The nanobody covers a largely helical face of a Pseudomonas immunity protein, where exposed leucines and isoleucines mix with small serines and charged side chains line the rim.

Target sequence: MNSIYEIVTNEKPIDVILFLIGRTSIDHPKLDRLYSLSGWPHIDNMLLIELIESMRLSGLIASENGRYVKGPNWKAPQFMLEKKYTL

Starting nanobody: QLQLVETGGGLVKPGGSLRLSCVVSGFISQYALLAWVRQAPGKELEWVSSIIRDYGDAYYEDSVKGRFTISTDNAKNTLYLQMSSLKPEDTAVYYCARILDENFEMSYWGQGTQVTVSS

Predicted structure:
């Protein structure tokens, strides 16, 4: 009974991105919209863009056809391993 | 402007240890990707290890996993590479880098520090 907006609000941005990409591919407009509708907790859009690029260059995520997908070094964030949320 | 200065290189016997330091001066984002990259004589640059600042999880090239540890001291703007169980094939110039691209063409680099592992 948890929402994606609870996760965006409660968790560190890097872990939110790992979680979202673990479920499906996502493009930047949708990621921006999730954060804007959540009131930009923990991060602003300039830092989000930089974090995404650092994650891509480190292999945590990759870009395919304008979307972010799992990279070769992708790993589940701890809150997924703990099954903290029920969606 | 952003400057990176490496120290800590030297001559060490196989099986020995060294700790490299990289002092970063200038502004660096809390999510910056920092890395150690090395170049052995006559070879291409080889990524060794990286860490996203403030996140803290580290990534390693397969040949150094379990032997090298990357870390940061964000209060001192310093990146470290602890190297142990050193092998002759670890001989290289080691560079600290702020990584901005896959090709290292737009990235910031230090001057490098020589590590030599020899019997």
């Amino acid at each position: 009974m948890n929402s994606i907006y609870e996760i965006v609000t409660n968790e560190k941005p890097i872990d939110v991105i790992l979680f979202l990409i673990g479920r499906t591919s996502i493009d930047h407009p949708k990621l921006d919209r999730l954060y804007s509708l959540s009131g930009w907790p923990h991060i602003d859009n300039m830092l989000l863009i930089e974090l995404i690029e650092s994650m891509r260059l480190s292999g945590l995520i990759a870009s395919e056809n304008g979307r972010y997908v799992k990279g070769p070094n992708w790993k589940a964030p701890q809150f997924m391993l703990e099954k903290k949320y029920t969606l | 402007q952003l400057q990176l200065v490496e120290t800590g290189g030297g001559l060490v016997k196989p099986g020995g240890s060294l700790r490299l330091s990289c002092v970063v001066s200038g502004f660096i984002s809390q999510y910056a990707l920092l890395a150690w990259v090395r170049q052995a004589p006559g070879k291409e640059l080889e990524w060794v290890s990286s860490i996203i600042r403030d996140y803290g999880d580290a990534y390693y090239e397969d040949s150094v996993k379990g032997r090298f540890t990357i870390s940061t001291d964000n209060a001192k703007n310093t990146l470290y590479l602890q190297m142990s169980s050193l092998k002759p094939e670890d001989t290289a110039v080691y560079y600290c880098a702020r990584i901005l691209d896959e090709n290292f063409e737009m990235s910031y680099w230090g001057q490098g520090t020589q590590v030599t592992v020899s019997s």

Residues are numbered sequentially along each chain, not by an antibody scheme. All structures and outcomes here are computed predictions, plausible but untested by experiment.

In CDR1, Tyr31 lies against target Ile43, Leu47 and Leu51, and Leu33 against target Ser54, Leu57 and Ser58. CDR2 spreads over the target's Ile14, Met55 and Leu60. At the rim, binder Asp57, Arg98 and Glu102 form salt bridges with target Lys75, Glu50 and Arg56, respectively. Each variant is built on the best design so far, the template, and compared with it.

## Variant 1: G56S and Y59T

Together, G56S and Y59T in CDR2 are predicted to boost binding, and both enter the template. Tyr59 rests on target Ser58 and Leu60, whereas the smaller threonine meets Asn73 in a target loop. Binder position 56 makes no lasting contact as glycine or serine. The visible change is thus at 59, though this pair alone cannot apportion the credit.

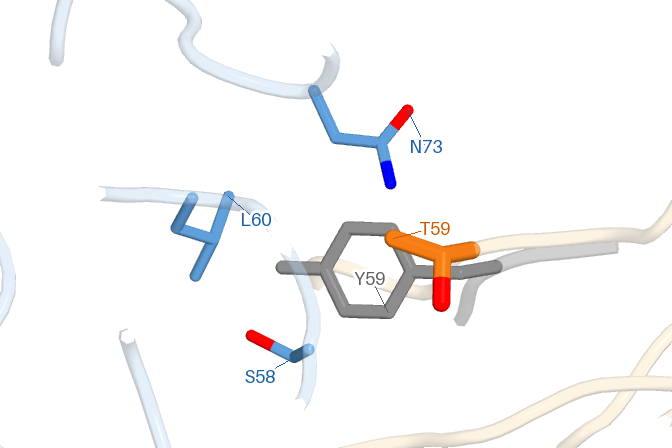
Y59T beside target Ser58, Leu60 and Asn73, with the old side chain gray, the new one orange and the target's residues blue. Throughout, dashed lines are the polar contacts of just the one model drawn; the description keeps to bonds found in a majority of the models.

## Variant 2: Y55W and A58G

The CDR2 pair Y55W and A58G ranks better and is carried forward. Tyr55 touches target Lys12 and Ile14, hydrogen-bonding to the latter's backbone. The broader indole spans target Ile14, Leu18, Leu60 and Lys75 and hydrogen-bonds to Asp15. Backbone hydrogen bonds also appear between binder Gly58 and target Lys75, and between binder Asp54 and target Lys12, while binder Thr59 reaches target Leu60. Wider nonpolar coverage and a more pliable loop may both contribute.

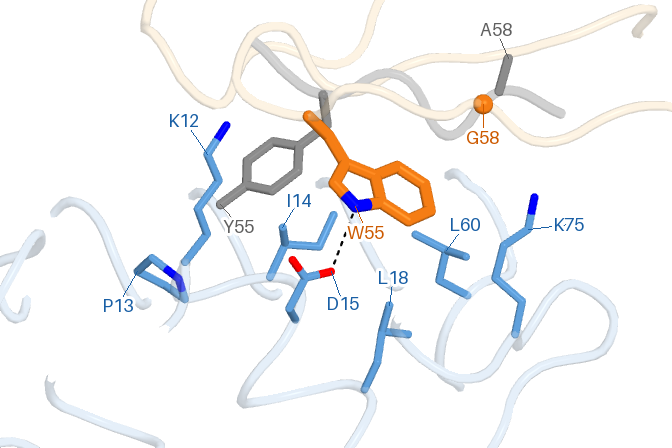
Y55W and A58G with target Lys12, Ile14, Asp15, Leu18, Leu60 and Lys75.

## Variant 3: W55Y and G58T

Combining W55Y with G58T is expected to hurt, so the template stands. Tyrosine settles on target Lys12, Ile14 and Leu51, giving up the indole's reach to Leu18, Leu60 and Lys75. Binder Thr58 only grazes target Lys75, without glycine's backbone hydrogen bond, and binder Asp54 lets go of target Lys12. Either mutation could be responsible.

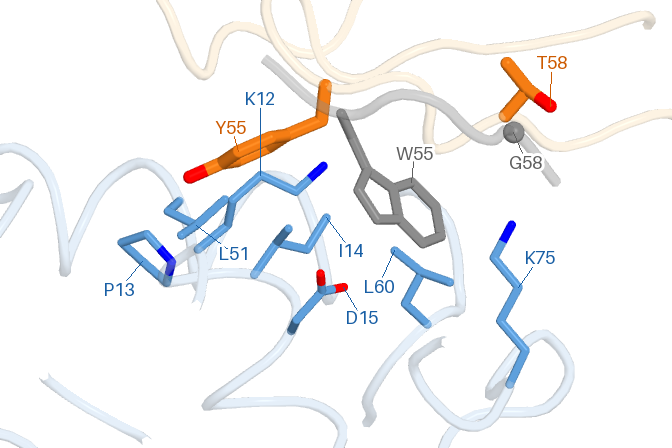
W55Y and G58T among target Lys12, Ile14, Asp15, Leu51, Leu60 and Lys75.

## Variant 4: I52L

I52L in CDR2 is predicted to diminish binding. Leucine keeps isoleucine's contacts with target Ile14, Ser54 and Met55 but misses Leu51. The backbone hydrogen bonds of binder Asp54 and Gly58 also go, as does Thr59's contact with target Leu60. Moving the side-chain branch outward seems to change how the whole loop sits.

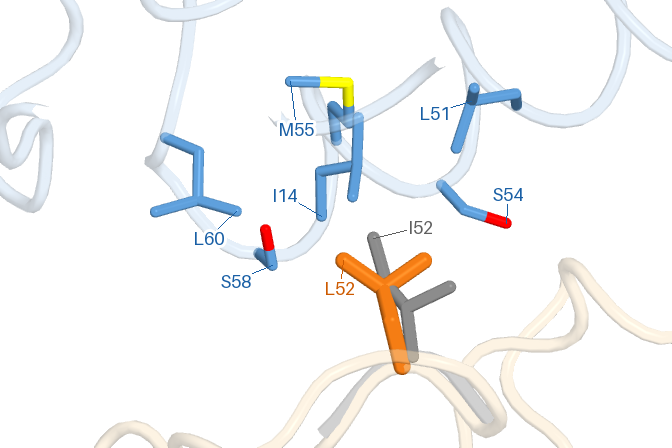
I52L against target Ile14, Leu51, Ser54 and Met55.

## Variant 5: T59Y

The reversion T59Y ranks far worse. Tyrosine retains target Leu60 but loses Asn73. Nearby, binder Trp55 parts from target Asp15 and Leu18, and binder Asp54 from target Lys12. The ring is probably too bulky for this corner, which suggests that its removal mattered in variant 1.

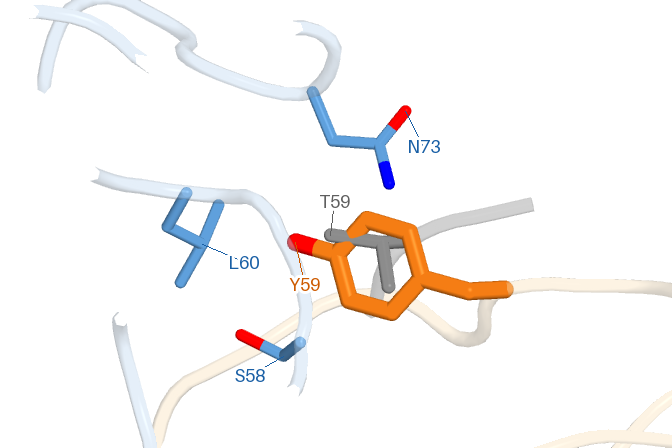
T59Y near target Ser58, Leu60 and Asn73.

## Variant 6: A32V

In CDR1, A32V is expected to hurt. Alanine and valine alike only brush target Glu50 and Ser54, but their neighbors rearrange. Binder Tyr31 gains packing and a backbone hydrogen bond with target Glu50, while binder Arg98 loses its salt bridge to that glutamate and Asp54 its bond to target Lys12. The extra bulk apparently acts indirectly.

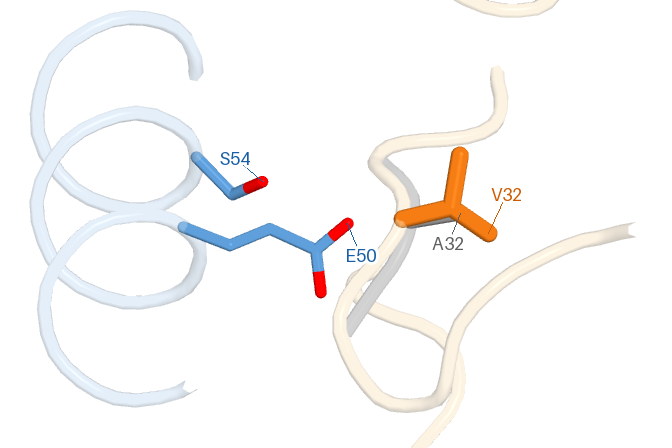
A32V beside target Glu50 and Ser54.

## Variant 7: L33I and D101I

L33I in CDR1 with D101I in CDR3 is predicted to diminish binding sharply. Ile33 keeps target Ser54 and Leu57 but loses Ser58, while binder residue 101 skims target Leu57 in either form. Binder Tyr31, Ile52 and Thr59 all shed some packing. The cost could come from the altered shape at 33, from a nonpolar group left with little to cover at 101, or from both.

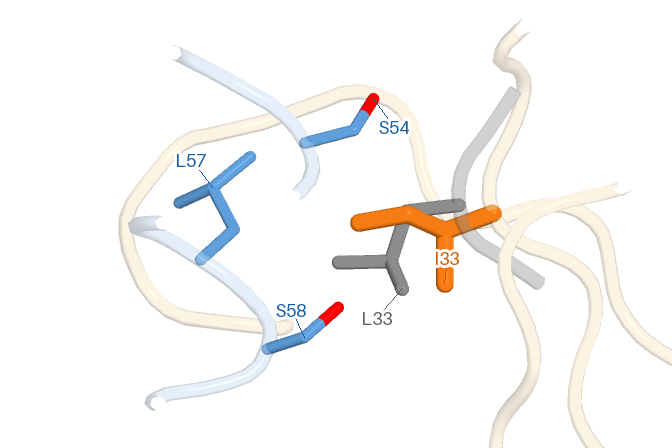
L33I with target Ser54, Leu57 and Ser58.

## Variant 8: W55L

With W55L, the design ranks worse. Leucine holds only target Ile14, giving up Leu18, Leu60, Lys75 and the hydrogen bond to Asp15. Binder Ile52 and Asp54 lose contacts too. Hydrophobicity alone appears insufficient here, since leucine lacks the indole's span.

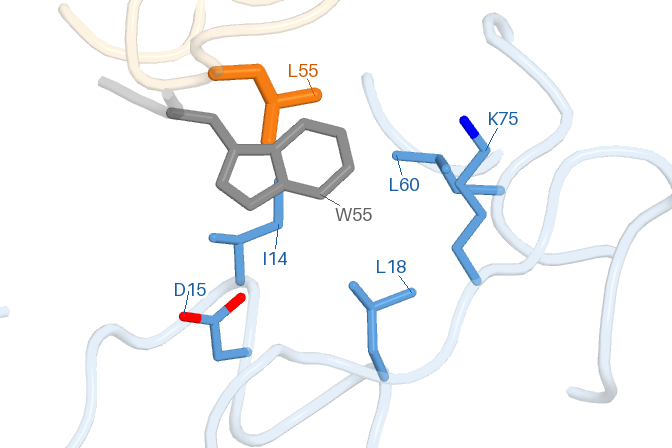
W55L among target Ile14, Asp15, Leu18, Leu60 and Lys75.

## Variant 9: L33Y and R98Y

Pairing L33Y with R98Y in CDR3 is expected to hurt a great deal. Tyr33 covers the same target residues as leucine, but Tyr98 loses arginine's salt bridge to target Glu50 and finds no stable partner. Binder Ile52 and Thr59 also lose packing. The missing charge pair is a plausible cause, although a ring at 33 could equally displace CDR2.

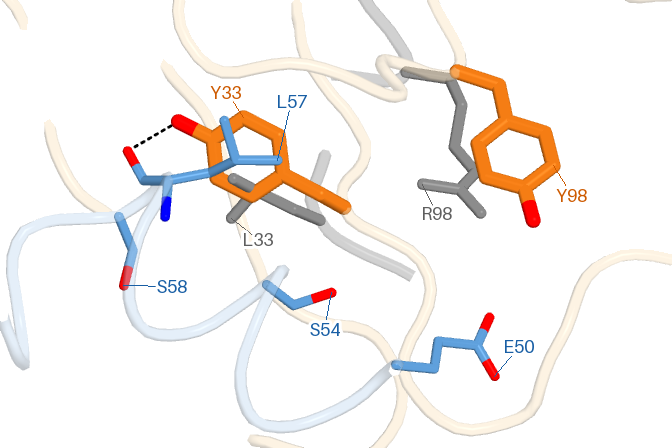
L33Y and R98Y with target Glu50, Ser54, Leu57 and Ser58.

## Variant 10: L33I and T59R

The variant carrying L33I and T59R ranks far worse. It cannot be placed reliably on the target, so no new contacts explain the result. In the template, Leu33 lies along the target helix and Thr59 meets target Leu60 and Asn73. A long cation may be unwelcome so near target Lys75, but its effect cannot be separated from that of L33I.

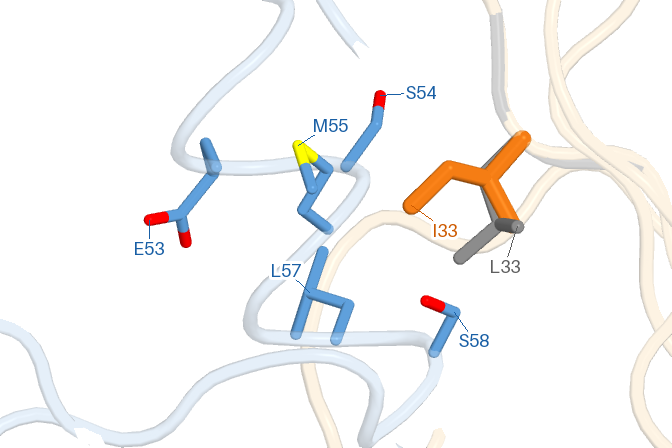
L33I, with the variant laid onto the template's pose, near target Ser54, Leu57 and Ser58.

## Variant 11: L33M and D57A

L33M together with D57A in CDR2 is predicted to diminish binding greatly. Methionine stays on target Leu57 and Ser58 but leaves Ser54, and alanine cannot replace aspartate's salt bridge to target Lys75. Losing the charge pair looks the larger chemical change, though the two mutations are confounded.

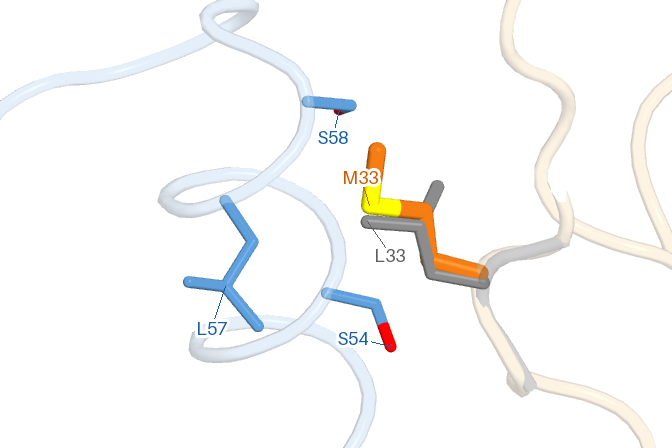
L33M beside target Ser54, Leu57 and Ser58.

## Variant 12: T59L

T59L is expected to help, and it joins the template. Leucine keeps threonine's contacts with target Leu60 and Asn73 and adds Ser58. A medium aliphatic side chain seems to fill this corner better than threonine, without tyrosine's rigid bulk. The gain comes even though binder Leu33 slips off target Ser54, and binder Trp55 loses target Leu18 and its hydrogen bond to Asp15.

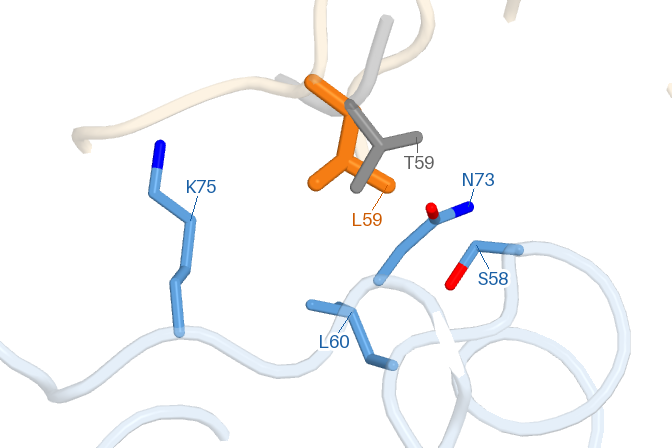
T59L among target Ser58, Leu60, Asn73 and Lys75.

## Variant 13: Y31R

Y31R in CDR1 ranks far worse. Tyrosine covers target Ile43, Leu47 and Leu51, with a backbone hydrogen bond to Ser54. The arginine variant has no trustworthy docked arrangement, so its contacts are unknown. Presumably a charged group is a poor substitute for an aromatic ring on this nonpolar patch.

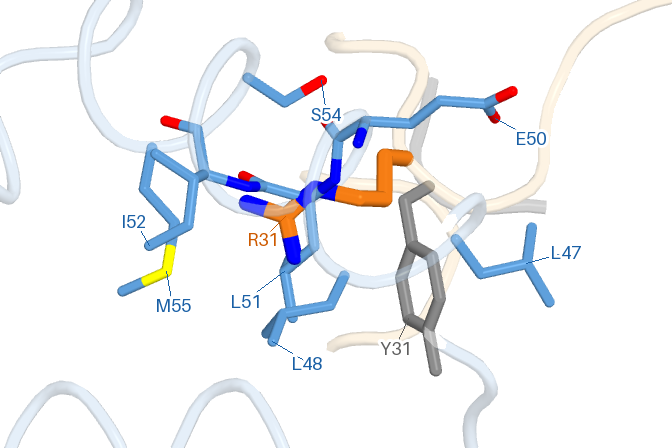
Y31R, with the variant laid onto the template's pose, near target Leu47, Glu50, Leu51 and Ser54.

## Variant 14: D57T

On its own, D57T is predicted to diminish binding. Threonine still leans on target Lys75 but cannot form the salt bridge, and binder Trp55 leaves that lysine too. Trp55 regains target Asp15 and Leu18, and binder Leu33 regains target Ser54, without making up the difference. This points to the negative charge as the useful feature at 57.

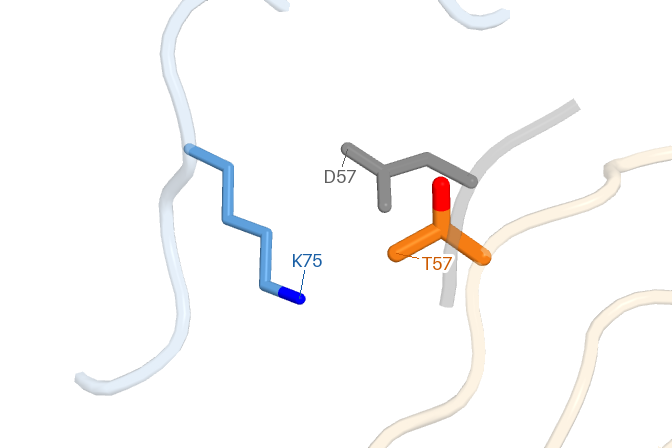
D57T next to target Lys75.

## Variant 15: I52D and W55L

I52D plus W55L is expected to hurt severely. The template's Ile52 and Trp55 share target Ile14 and extend to Met55 and Leu60, respectively. The variant's placement is too uncertain to read contacts from. W55L already ranks worse alone, and burying a carboxylate among nonpolar side chains probably adds a penalty.

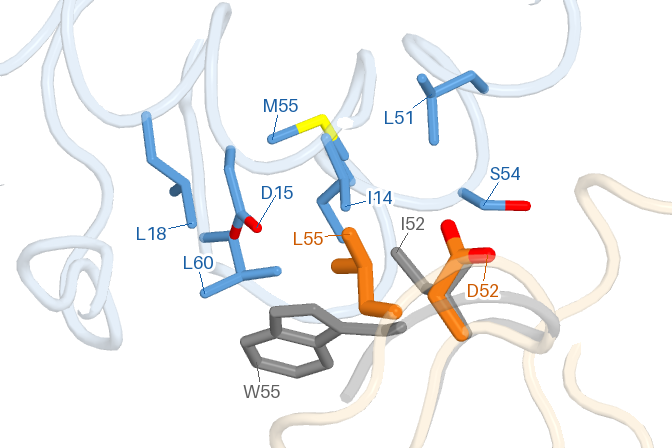
I52D and W55L, with the variant laid onto the template's pose, near target Ile14, Leu18, Leu51, Met55 and Leu60.

## Variant 16: I52V and D101N

With I52V and D101N, the design ranks about the same, and the template is kept. Valine holds target Ile14 and Ser54 but falls short of Met55, while Asn101, like aspartate, hardly reaches target Leu57. Binder Leu33 and Trp55 recover target Ser54 and Leu18, respectively, perhaps in compensation. Valine shares isoleucine's beta branch, which may be why it seems better tolerated than leucine.

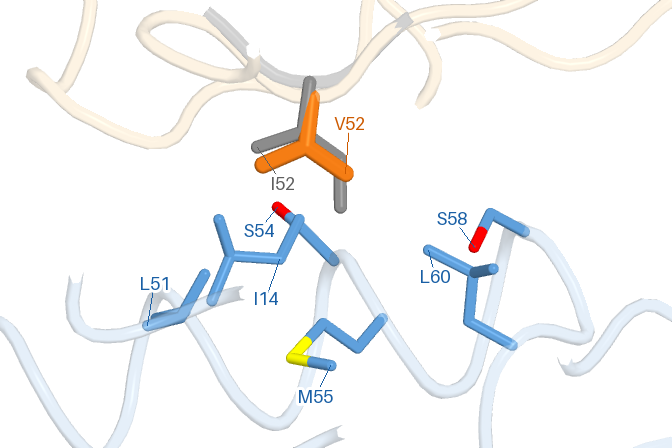
I52V against target Ile14, Leu51, Ser54 and Met55.

## Variant 17: W55Y

W55Y by itself ranks worse. Tyrosine keeps target Ile14 and gains a hydrogen bond to Asp15, but loses Leu60 and Lys75. The backbone hydrogen bonds of binder Asp54 and Gly58 vanish as well. The indole's breadth, and the loop position it supports, appear to be worth more than a bond to target Asp15.

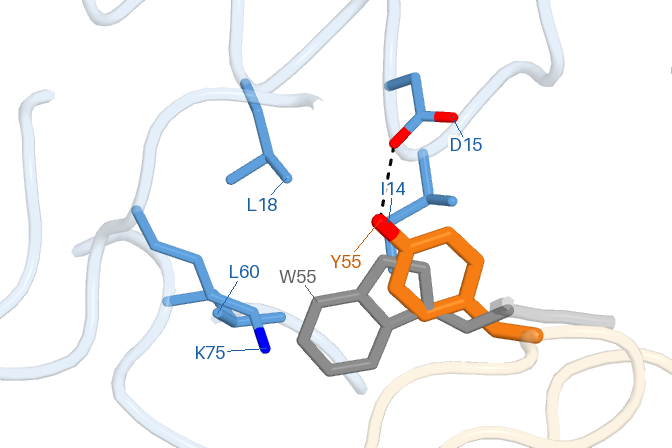
W55Y with target Ile14, Asp15, Leu18, Leu60 and Lys75.

## Variant 18: Y31Q

The CDR1 mutation Y31Q is predicted to diminish binding. Glutamine preserves the backbone hydrogen bond to target Ser54 and the contact with Leu51, but trades Ile43 and Leu47 for Glu50. Binder Trp55 regains its bond to target Asp15, which seemingly cannot offset the uncovered nonpolar surface.

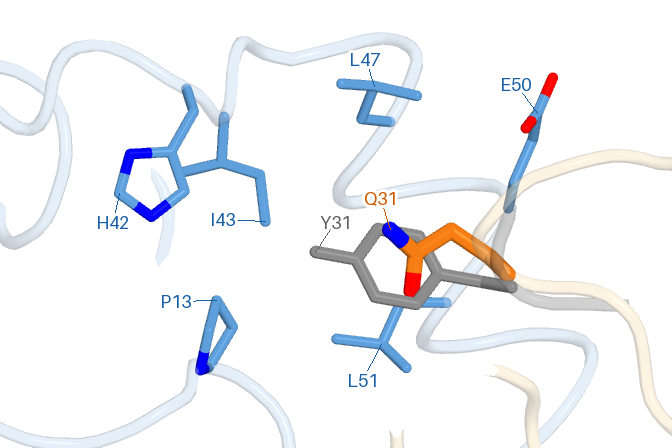
Y31Q beside target Ile43, Leu47, Glu50 and Leu51.

## What this target wants

The best design overall is variant 12, carrying Y55W, G56S, A58G and Y59L relative to the start. It ranks far better than the starting nanobody, and its interface is predicted with confidence.

Final sequence: QLQLVETGGGLVKPGGSLRLSCVVSGFISQYALLAWVRQAPGKELEWVSSIIRDWSDGLYEDSVKGRFTISTDNAKNTLYLQMSSLKPEDTAVYYCARILDENFEMSYWGQGTQVTVSS

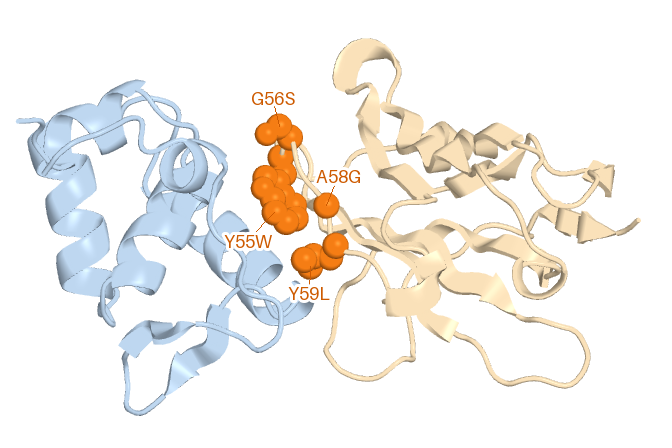
The final complex, with the target pale blue, the binder pale orange and the side chains that differ from the start as orange spheres.

The predictions favor an aromatic anchor in each of CDR1 and CDR2: tyrosine at binder position 31, over target Ile43, Leu47 and Leu51, and tryptophan at 55, across target Ile14, Leu60 and Lys75. They prefer a beta-branched nonpolar residue at binder 52, and leucine at 59 against target Ser58, Leu60 and Asn73.

At the rim, they favor aspartate at binder 57 to pair with target Lys75, alongside Gly58 and its backbone hydrogen bond, although the glycine is never tested alone. Binder Ser29 keeps its hydrogen bond to target Glu50, and Glu102 its salt bridge to target Arg56, but neither is varied. Binder Leu33 and Arg98 are safest retained, with the caveat that they change only in double mutants.

The predictions argue against charged or strongly polar replacements on the nonpolar patches, smaller side chains at binder 55, added bulk at 32, leucine at 52 and tyrosine at 59. Even a conservative swap is expected to hurt when it unseats the rest of CDR2.